User: The target is ATP synthase subunit delta from a Marinimicrobia bacterium.

Target sequence: MQSNYKYAKTLFDLSKQTNSVNKIKNELKAVAYLYNKVSAFRLVLITKRINAENKSNIICNALNKFEPLIVEFVLILIKNNQTNNLLDIIMRFNNMCSADSNMNKISVTTASKLNDSQLDNIANIIYSKIGFKPEIDQFTDSELIGGIKLRIGNKIFDNSVSYQINQLKKTLHNM

Starting nanobody, numbered sequentially along the chain: DVQLQASGGGSVQAGGSLRLSCVASQNVTTFLSLGWYRQVPGSQRERVALILGDLISYAGSVEGRFTISRDNAKNSIYLQMNNLKPEDSAVYYCRALRRRIYWGQGTQVTVSS

The predicted pose of the binder on its target:
Amino acid sequence: MQSNYKYAKTLFDLSKQTNSVNKIKNELKAVAYLYNKVSAFRLVLITKRINAENKSNIICNALNKFEPLIVEFVLILIKNNQTNNLLDIIMRFNNMCSADSNMNKISVTTASKLNDSQLDNIANIIYSKIGFKPEIDQFTDSELIGGIKLRIGNKIFDNSVSYQINQLKKTLHNM
Amino acid sequence: DVQLQASGGGSVQAGGSLRLSCVASQNVTTFLSLGWYRQVPGSQRERVALILGDLISYAGSVEGRFTISRDNAKNSIYLQMNNLKPEDSAVYYCRALRRRIYWGQGTQVTVSS
């Protein structure tokens, strides 16, 4: 049995794989609008009087301008009788997007303030490792003896940052 | 480009089984969806089974009888077809979606009564 979480997670993971999270989020907003405000659209998805093949044809035509991932996703909801869960699935997808954005925040602490060029270098190194541009908050701590202290979320970021710390130290000391 | 090589078709008696295979030229984990379609002459291709990430779906006419699967090590997807009926006779195509749709060459399945 597949839960609303599994549907949302699958869509989120596929959208991240294609770097299309924002576009998919925006298109799901449009799908949610159609479901809430266009009774014909909601009826096609919910009714038991239309078989899944005919529903699929109607939906393919109605959503023909949407990303193929969106169309494929709605079609699988139809086939698996999950269309009544559409809004909850979209809500869970949106929650995953919000949580992912918060993990893009990185705290950088150094002994002395970094200039804009040094911060750009750090952002680029982190981007090369995690695949998206971080939002950096800079802090100073005069008790640091050389080097750099990075904080990305909690325990997952601590493990993944060890190699990046070495690369960032090289970048900062190369000045 | 992606190349899909479908095989495993043939002739069987009603109630029999066949296993279709489709080998991709690229890693099957890179596709958004993988599936099997079938076509009877003069008709549009009909979706038989689909994998979308971890989600699987089937056409109602084949549910319980057909099983789609993926073998990442062999870059392959399969369609195990059990309890075949004459109405399952068709050309079967594998299909993959990445940035565009890719189709394999068809493999003929013929089920005699």

Model: Every structure and outcome here is a computed estimate, presumably reasonable but never measured.

User: What does T30S+L50I+G53A+R95Y do to the nanobody?

Model: It scores far below the starting design, which remains the parent. No reliable binding pose emerges. Losing the salt bridge from binder Arg95 to target Glu72 is a plausible cause, but the mutations cannot be judged separately.

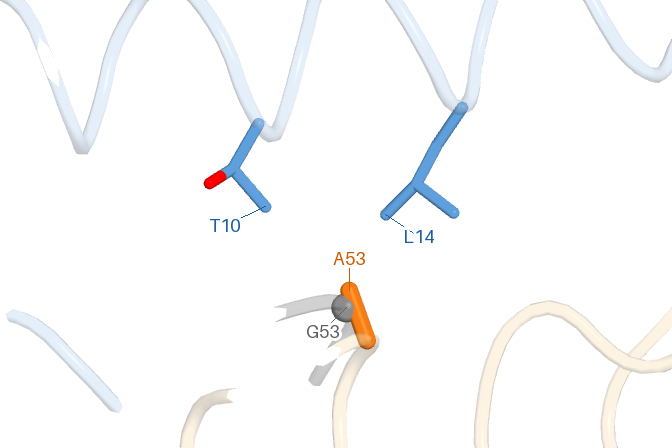
G53A beside target Thr10 and Leu14, with the old side chain gray, the new one orange and target residues blue. Each close-up shows one of several predicted models, with close polar atoms joined by dashes; the text goes by what most predictions agree on, which may be fewer bonds.

User: What about D54M?

Model: This candidate scores above the parent and replaces it. In CDR2, Asp54 only grazes target Lys6 and Thr10. Met54 rests against both and against Lys9, with a backbone hydrogen bond to Lys6, while binder Ile56 gains one to target Gln2. Methionine's flexible, nonpolar chain probably suits the hydrocarbon stems of those lysines.

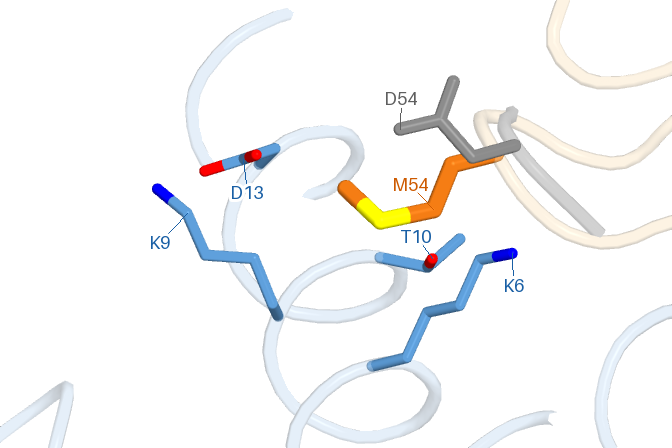
D54M with target Lys6, Lys9, Thr10 and Asp13.

User: With Met54 in place, how does F31W fare?

Model: It scores below the parent. Either ring at this CDR1 position merely brushes target Gln17, so local contacts don't explain the drop. Elsewhere, the bond to target Gln2 disappears.

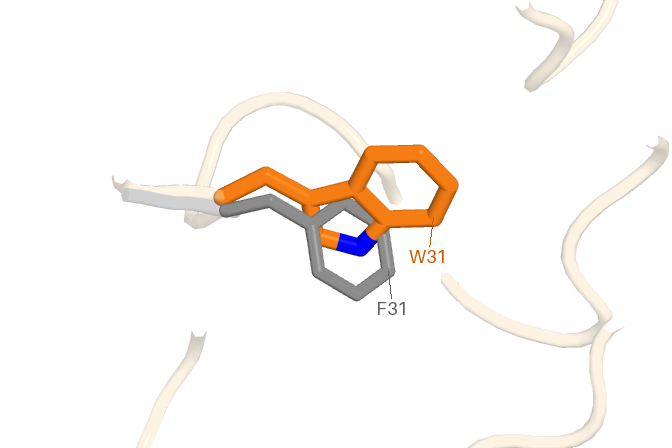
F31W, with no target residue near enough to draw.

User: And S33H+L52D+L55I+S57N?

Model: That combination scores far below the parent, with no dependable pose. The parent's Leu52 lies against target Leu14, Glu72, Phe73 and Ile76. Aspartate would bring negative charge into a largely greasy patch beside a glutamate, though the other mutations may also hurt.

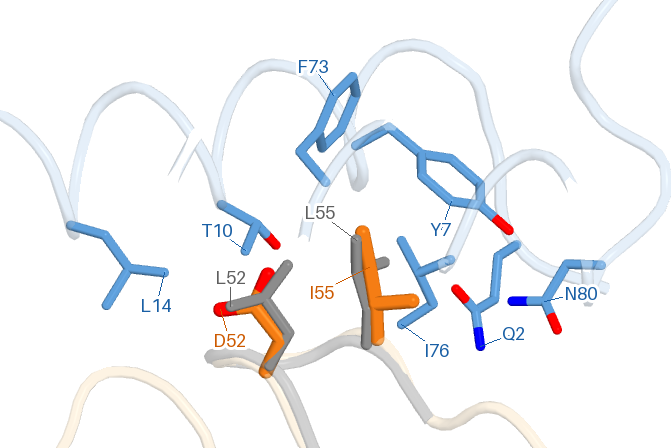
L55I and L52D overlaid on the parent's pose, near target Tyr7, Leu14, Phe73 and Ile76.

User: What happens with S57E?

Model: The candidate scores far below the parent. Binder Ser57 sits against target Ile76, whereas Glu57 leans on target Lys79 without forming a salt bridge. Neighbouring Ile56 loses its backbone bonds to target Gln2 and Asn80, suggesting that this stretch of CDR2 accommodates glutamate poorly.

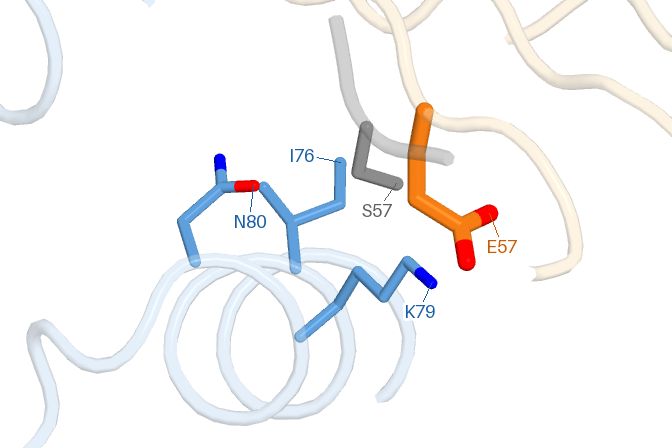
S57E with target Ile76, Lys79 and Asn80.

User: How about L32S?

Model: It scores below the parent. Leu32 in CDR1 contacts target Leu69, while serine only skims that residue and nearby Leu14, Gln17 and Thr18. A small polar group probably covers these target leucines less well.

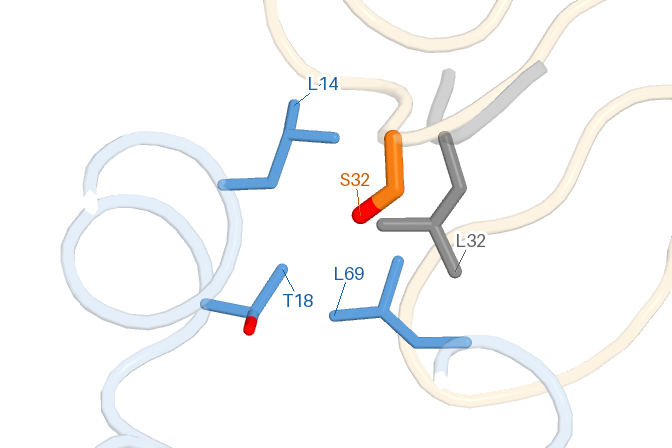
L32S with target Leu14, Thr18 and Leu69.

User: What does R95N do?

Model: The result is a score far below the parent's. Asn95 in CDR3 has no lasting target contact, so the salt bridge to target Glu72 is gone. Binder Ser33 and Leu97 lose their hold on that glutamate too, which suggests that a positive partner for it helps organize the surrounding interface.

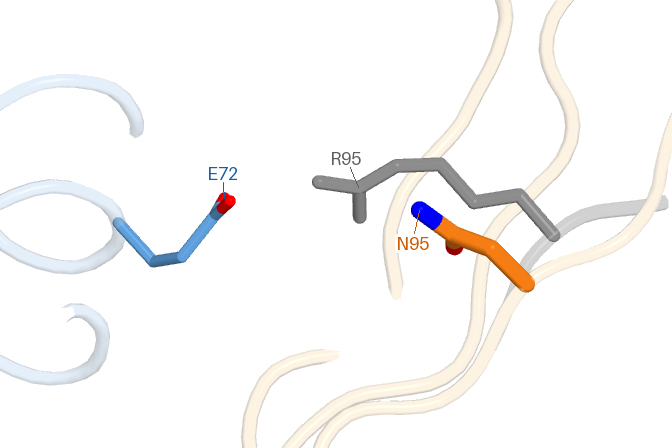
R95N with target Glu72.

User: And V28I+L32S+G53S+M54D?

Model: Together they score below the parent. Binder position 28 stays out of contact, and Ser32 and Ser53 both meet target Leu14, but Asp54 gives up methionine's packing on the target lysines. The decline fits the earlier single mutations at 32 and 54.

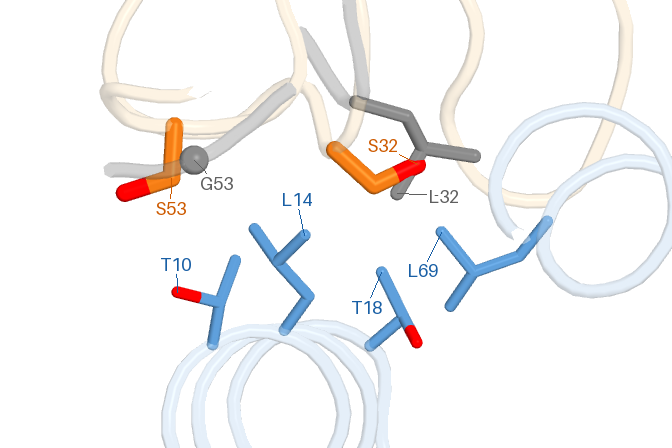
L32S and G53S with target Thr10, Leu14, Thr18 and Leu69.

User: What comes of L55A?

Model: Alanine scores far below the parent, and the binder can no longer be placed with confidence. Leu55 in CDR2 nestles among target Lys6, Tyr7, Thr10 and Ile76. A methyl group cannot fill the same space, so this leucine appears to be a hydrophobic anchor.

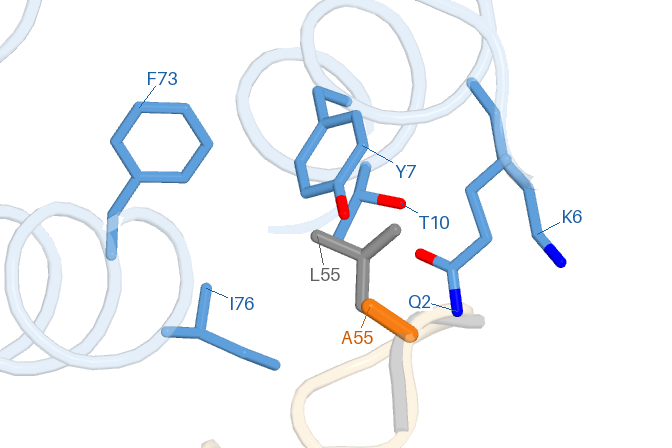
L55A overlaid on the parent's pose, near target Lys6, Tyr7, Thr10 and Ile76.

User: How does L52F+M54L+L55I+R95Q compare?

Model: It scores far below the parent. Phe52 reaches more of the target than leucine does, and Leu54 still meets the target lysines. However, Ile55 loses target Thr10 and Ile76, and Gln95 drops the salt bridge to target Glu72. Those losses may outweigh any benefit from the ring.

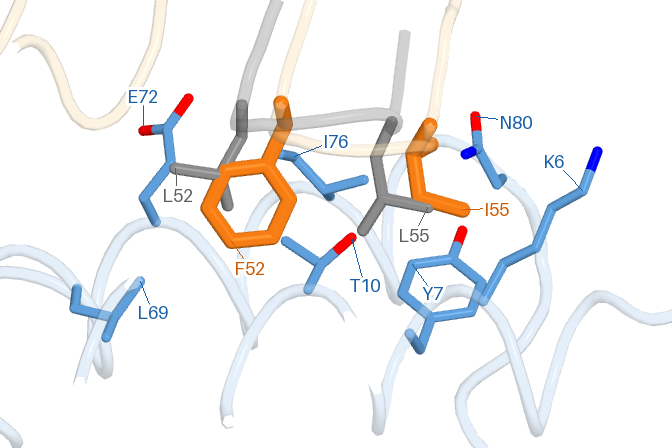
L52F and L55I with target Tyr7, Thr10, Leu69, Glu72 and Ile76.

User: What about T29S+T30R+M54D+R99G?

Model: This also scores far below the parent. Ser29 loses a backbone bond to target Gln17, and Asp54 sheds the lysine packing. Binder position 30 stays marginal, and 99 has no stable contact either way. Losing Met54 probably explains only part of so large a fall.

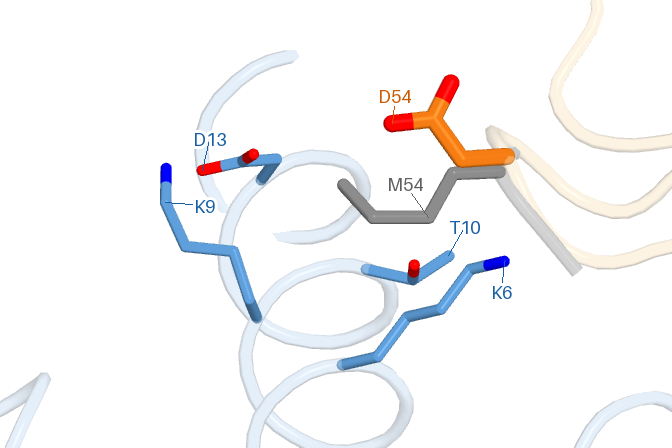
M54D with target Lys6, Lys9, Thr10 and Asp13.

User: And S33A?

Model: It scores below the parent. Ser33 in CDR1 hydrogen-bonds to target Glu72, and alanine lacks the hydroxyl to do so, which likely accounts for the cost.

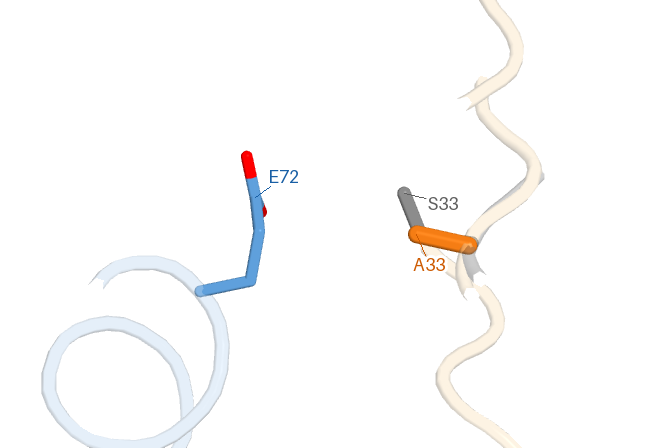
S33A with target Glu72.

User: What does S33T give?

Model: Threonine scores below the parent as well. Despite its hydroxyl, it presses against target Glu72 without the hydrogen bond, and binder Leu52 loses contact with that glutamate. The extra methyl may spoil the geometry.

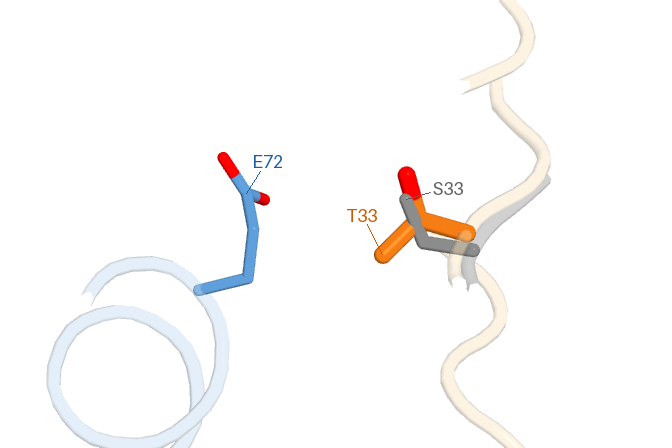
S33T with target Glu72.

User: How does S57N do alone?

Model: It scores far below the parent, without a trustworthy pose to explain why. As with glutamate, a larger polar group may sit badly where serine meets target Ile76. This mutation could have been enough to sink the earlier combination containing it.

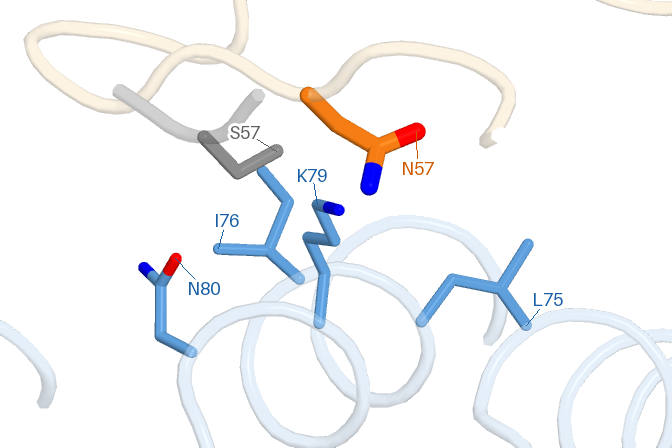
S57N with target Leu75, Ile76, Lys79 and Asn80.

User: And S57L?

Model: Leucine scores about level with the parent, so Ser57 stays. Leu57 lies against target Ile76 and Lys79, but binder Ile56 loses its backbone bonds to target Gln2 and Asn80. Nonpolar packing may offset those losses, so size alone does not seem to govern this position.

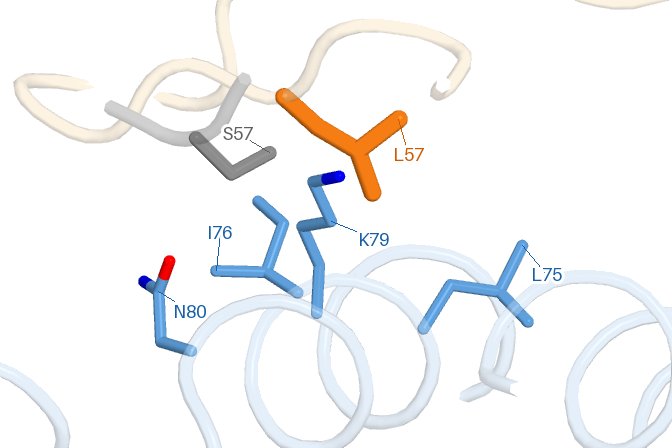
S57L with target Leu75, Ile76, Lys79 and Asn80.

User: What happens with L32W+L52Q+L55W+S57L?

Model: The candidate scores far below the parent and has no convincing pose. Since S57L is tolerated alone, suspicion falls on replacing the binder's interface leucines with bulky tryptophans and a polar glutamine.

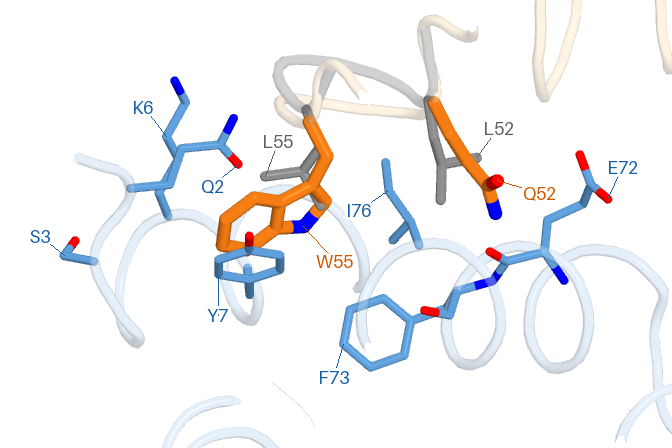
L52Q and L55W overlaid on the parent's pose, near target Lys6, Tyr7, Phe73 and Ile76.

User: What about F31Y+S57G+R95N+L97R?

Model: It scores far above the parent and becomes the new one. Asn95 again leaves target Glu72, but Arg97 now supplies the salt bridge while keeping leucine's contacts with target Pro68 and Glu72. That handover plausibly explains why R95N is tolerated here. Tyr31 has no persistent contact, and Gly57 only grazes target Ile76, Lys79 and Asn80. Binder Leu32 also gains target Pro68, and framework Glu46 and Arg47 engage target Glu53. No single mutation can be credited with the gain.

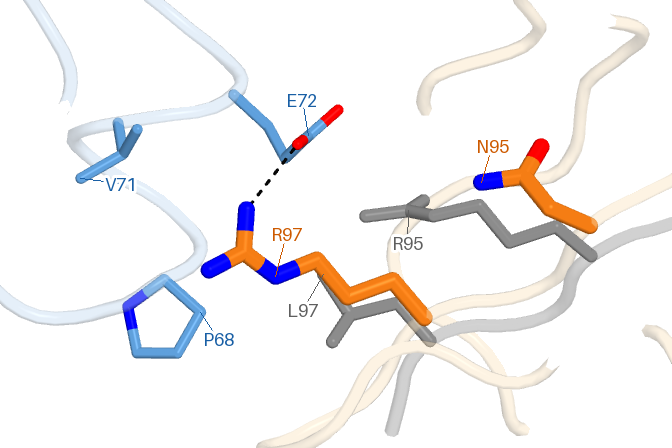
L97R and R95N with target Pro68, Val71 and Glu72.

User: From that parent, how does L50F+G53S+I56L+G57K fare?

Model: It scores far below, and the parent stands. No credible pose is found. In the parent, Leu50 rests on target Ile76 and Gly57 lies near target Lys79, so phenylalanine might crowd the interface and lysine might be repelled, but neither effect is isolated.

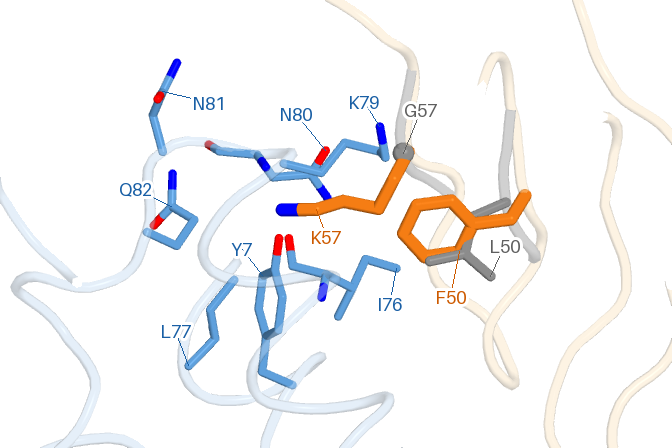
L50F and G57K overlaid on the parent's pose, near target Ile76, Lys79 and Asn80.

User: Which design comes out best?

Model: The one carrying F31Y+D54M+S57G+R95N+L97R, which scores far above the start and has a confidently predicted interface.

Its sequence: DVQLQASGGGSVQAGGSLRLSCVASQNVTTYLSLGWYRQVPGSQRERVALILGMLIGYAGSVEGRFTISRDNAKNSIYLQMNNLKPEDSAVYYCNARRRRIYWGQGTQVTVSS

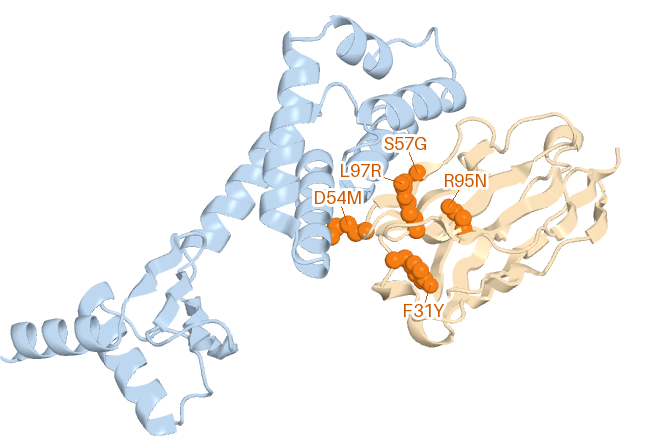
The final complex, with the target pale blue, the binder pale orange and side chains that differ from the start as orange spheres.

User: What does this target want from a binder?

Model: The predictions favor a nonpolar CDR2 against the target's helices: Leu55 on target Tyr7, Thr10 and Ile76, Leu52 on target Leu14 and Ile76, and Met54 along target Lys6 and Lys9. In CDR1, Leu32 covers target Pro68 and Leu69. Single mutations support the choices at 32, 54 and 55, while 52 changes only in combinations.

They also favor polar partners for target Glu72: a serine at binder position 33 and a CDR3 arginine, at 95 or, in the best design, 97. In that design, framework Arg47 forms another salt bridge to this glutamate, and binder Arg99 pairs with target Glu67. Binder position 57 accepts serine or, in combination, glycine, both preserving the backbone bond from Ile56 to target Asn80; leucine is about neutral.

The predictions disfavor shrinking binder Leu55 or Leu32, aspartate at 54, tryptophan at 31, glutamate or asparagine at 57, even modest changes to Ser33, and removing the CDR3 salt bridge to target Glu72 without supplying another.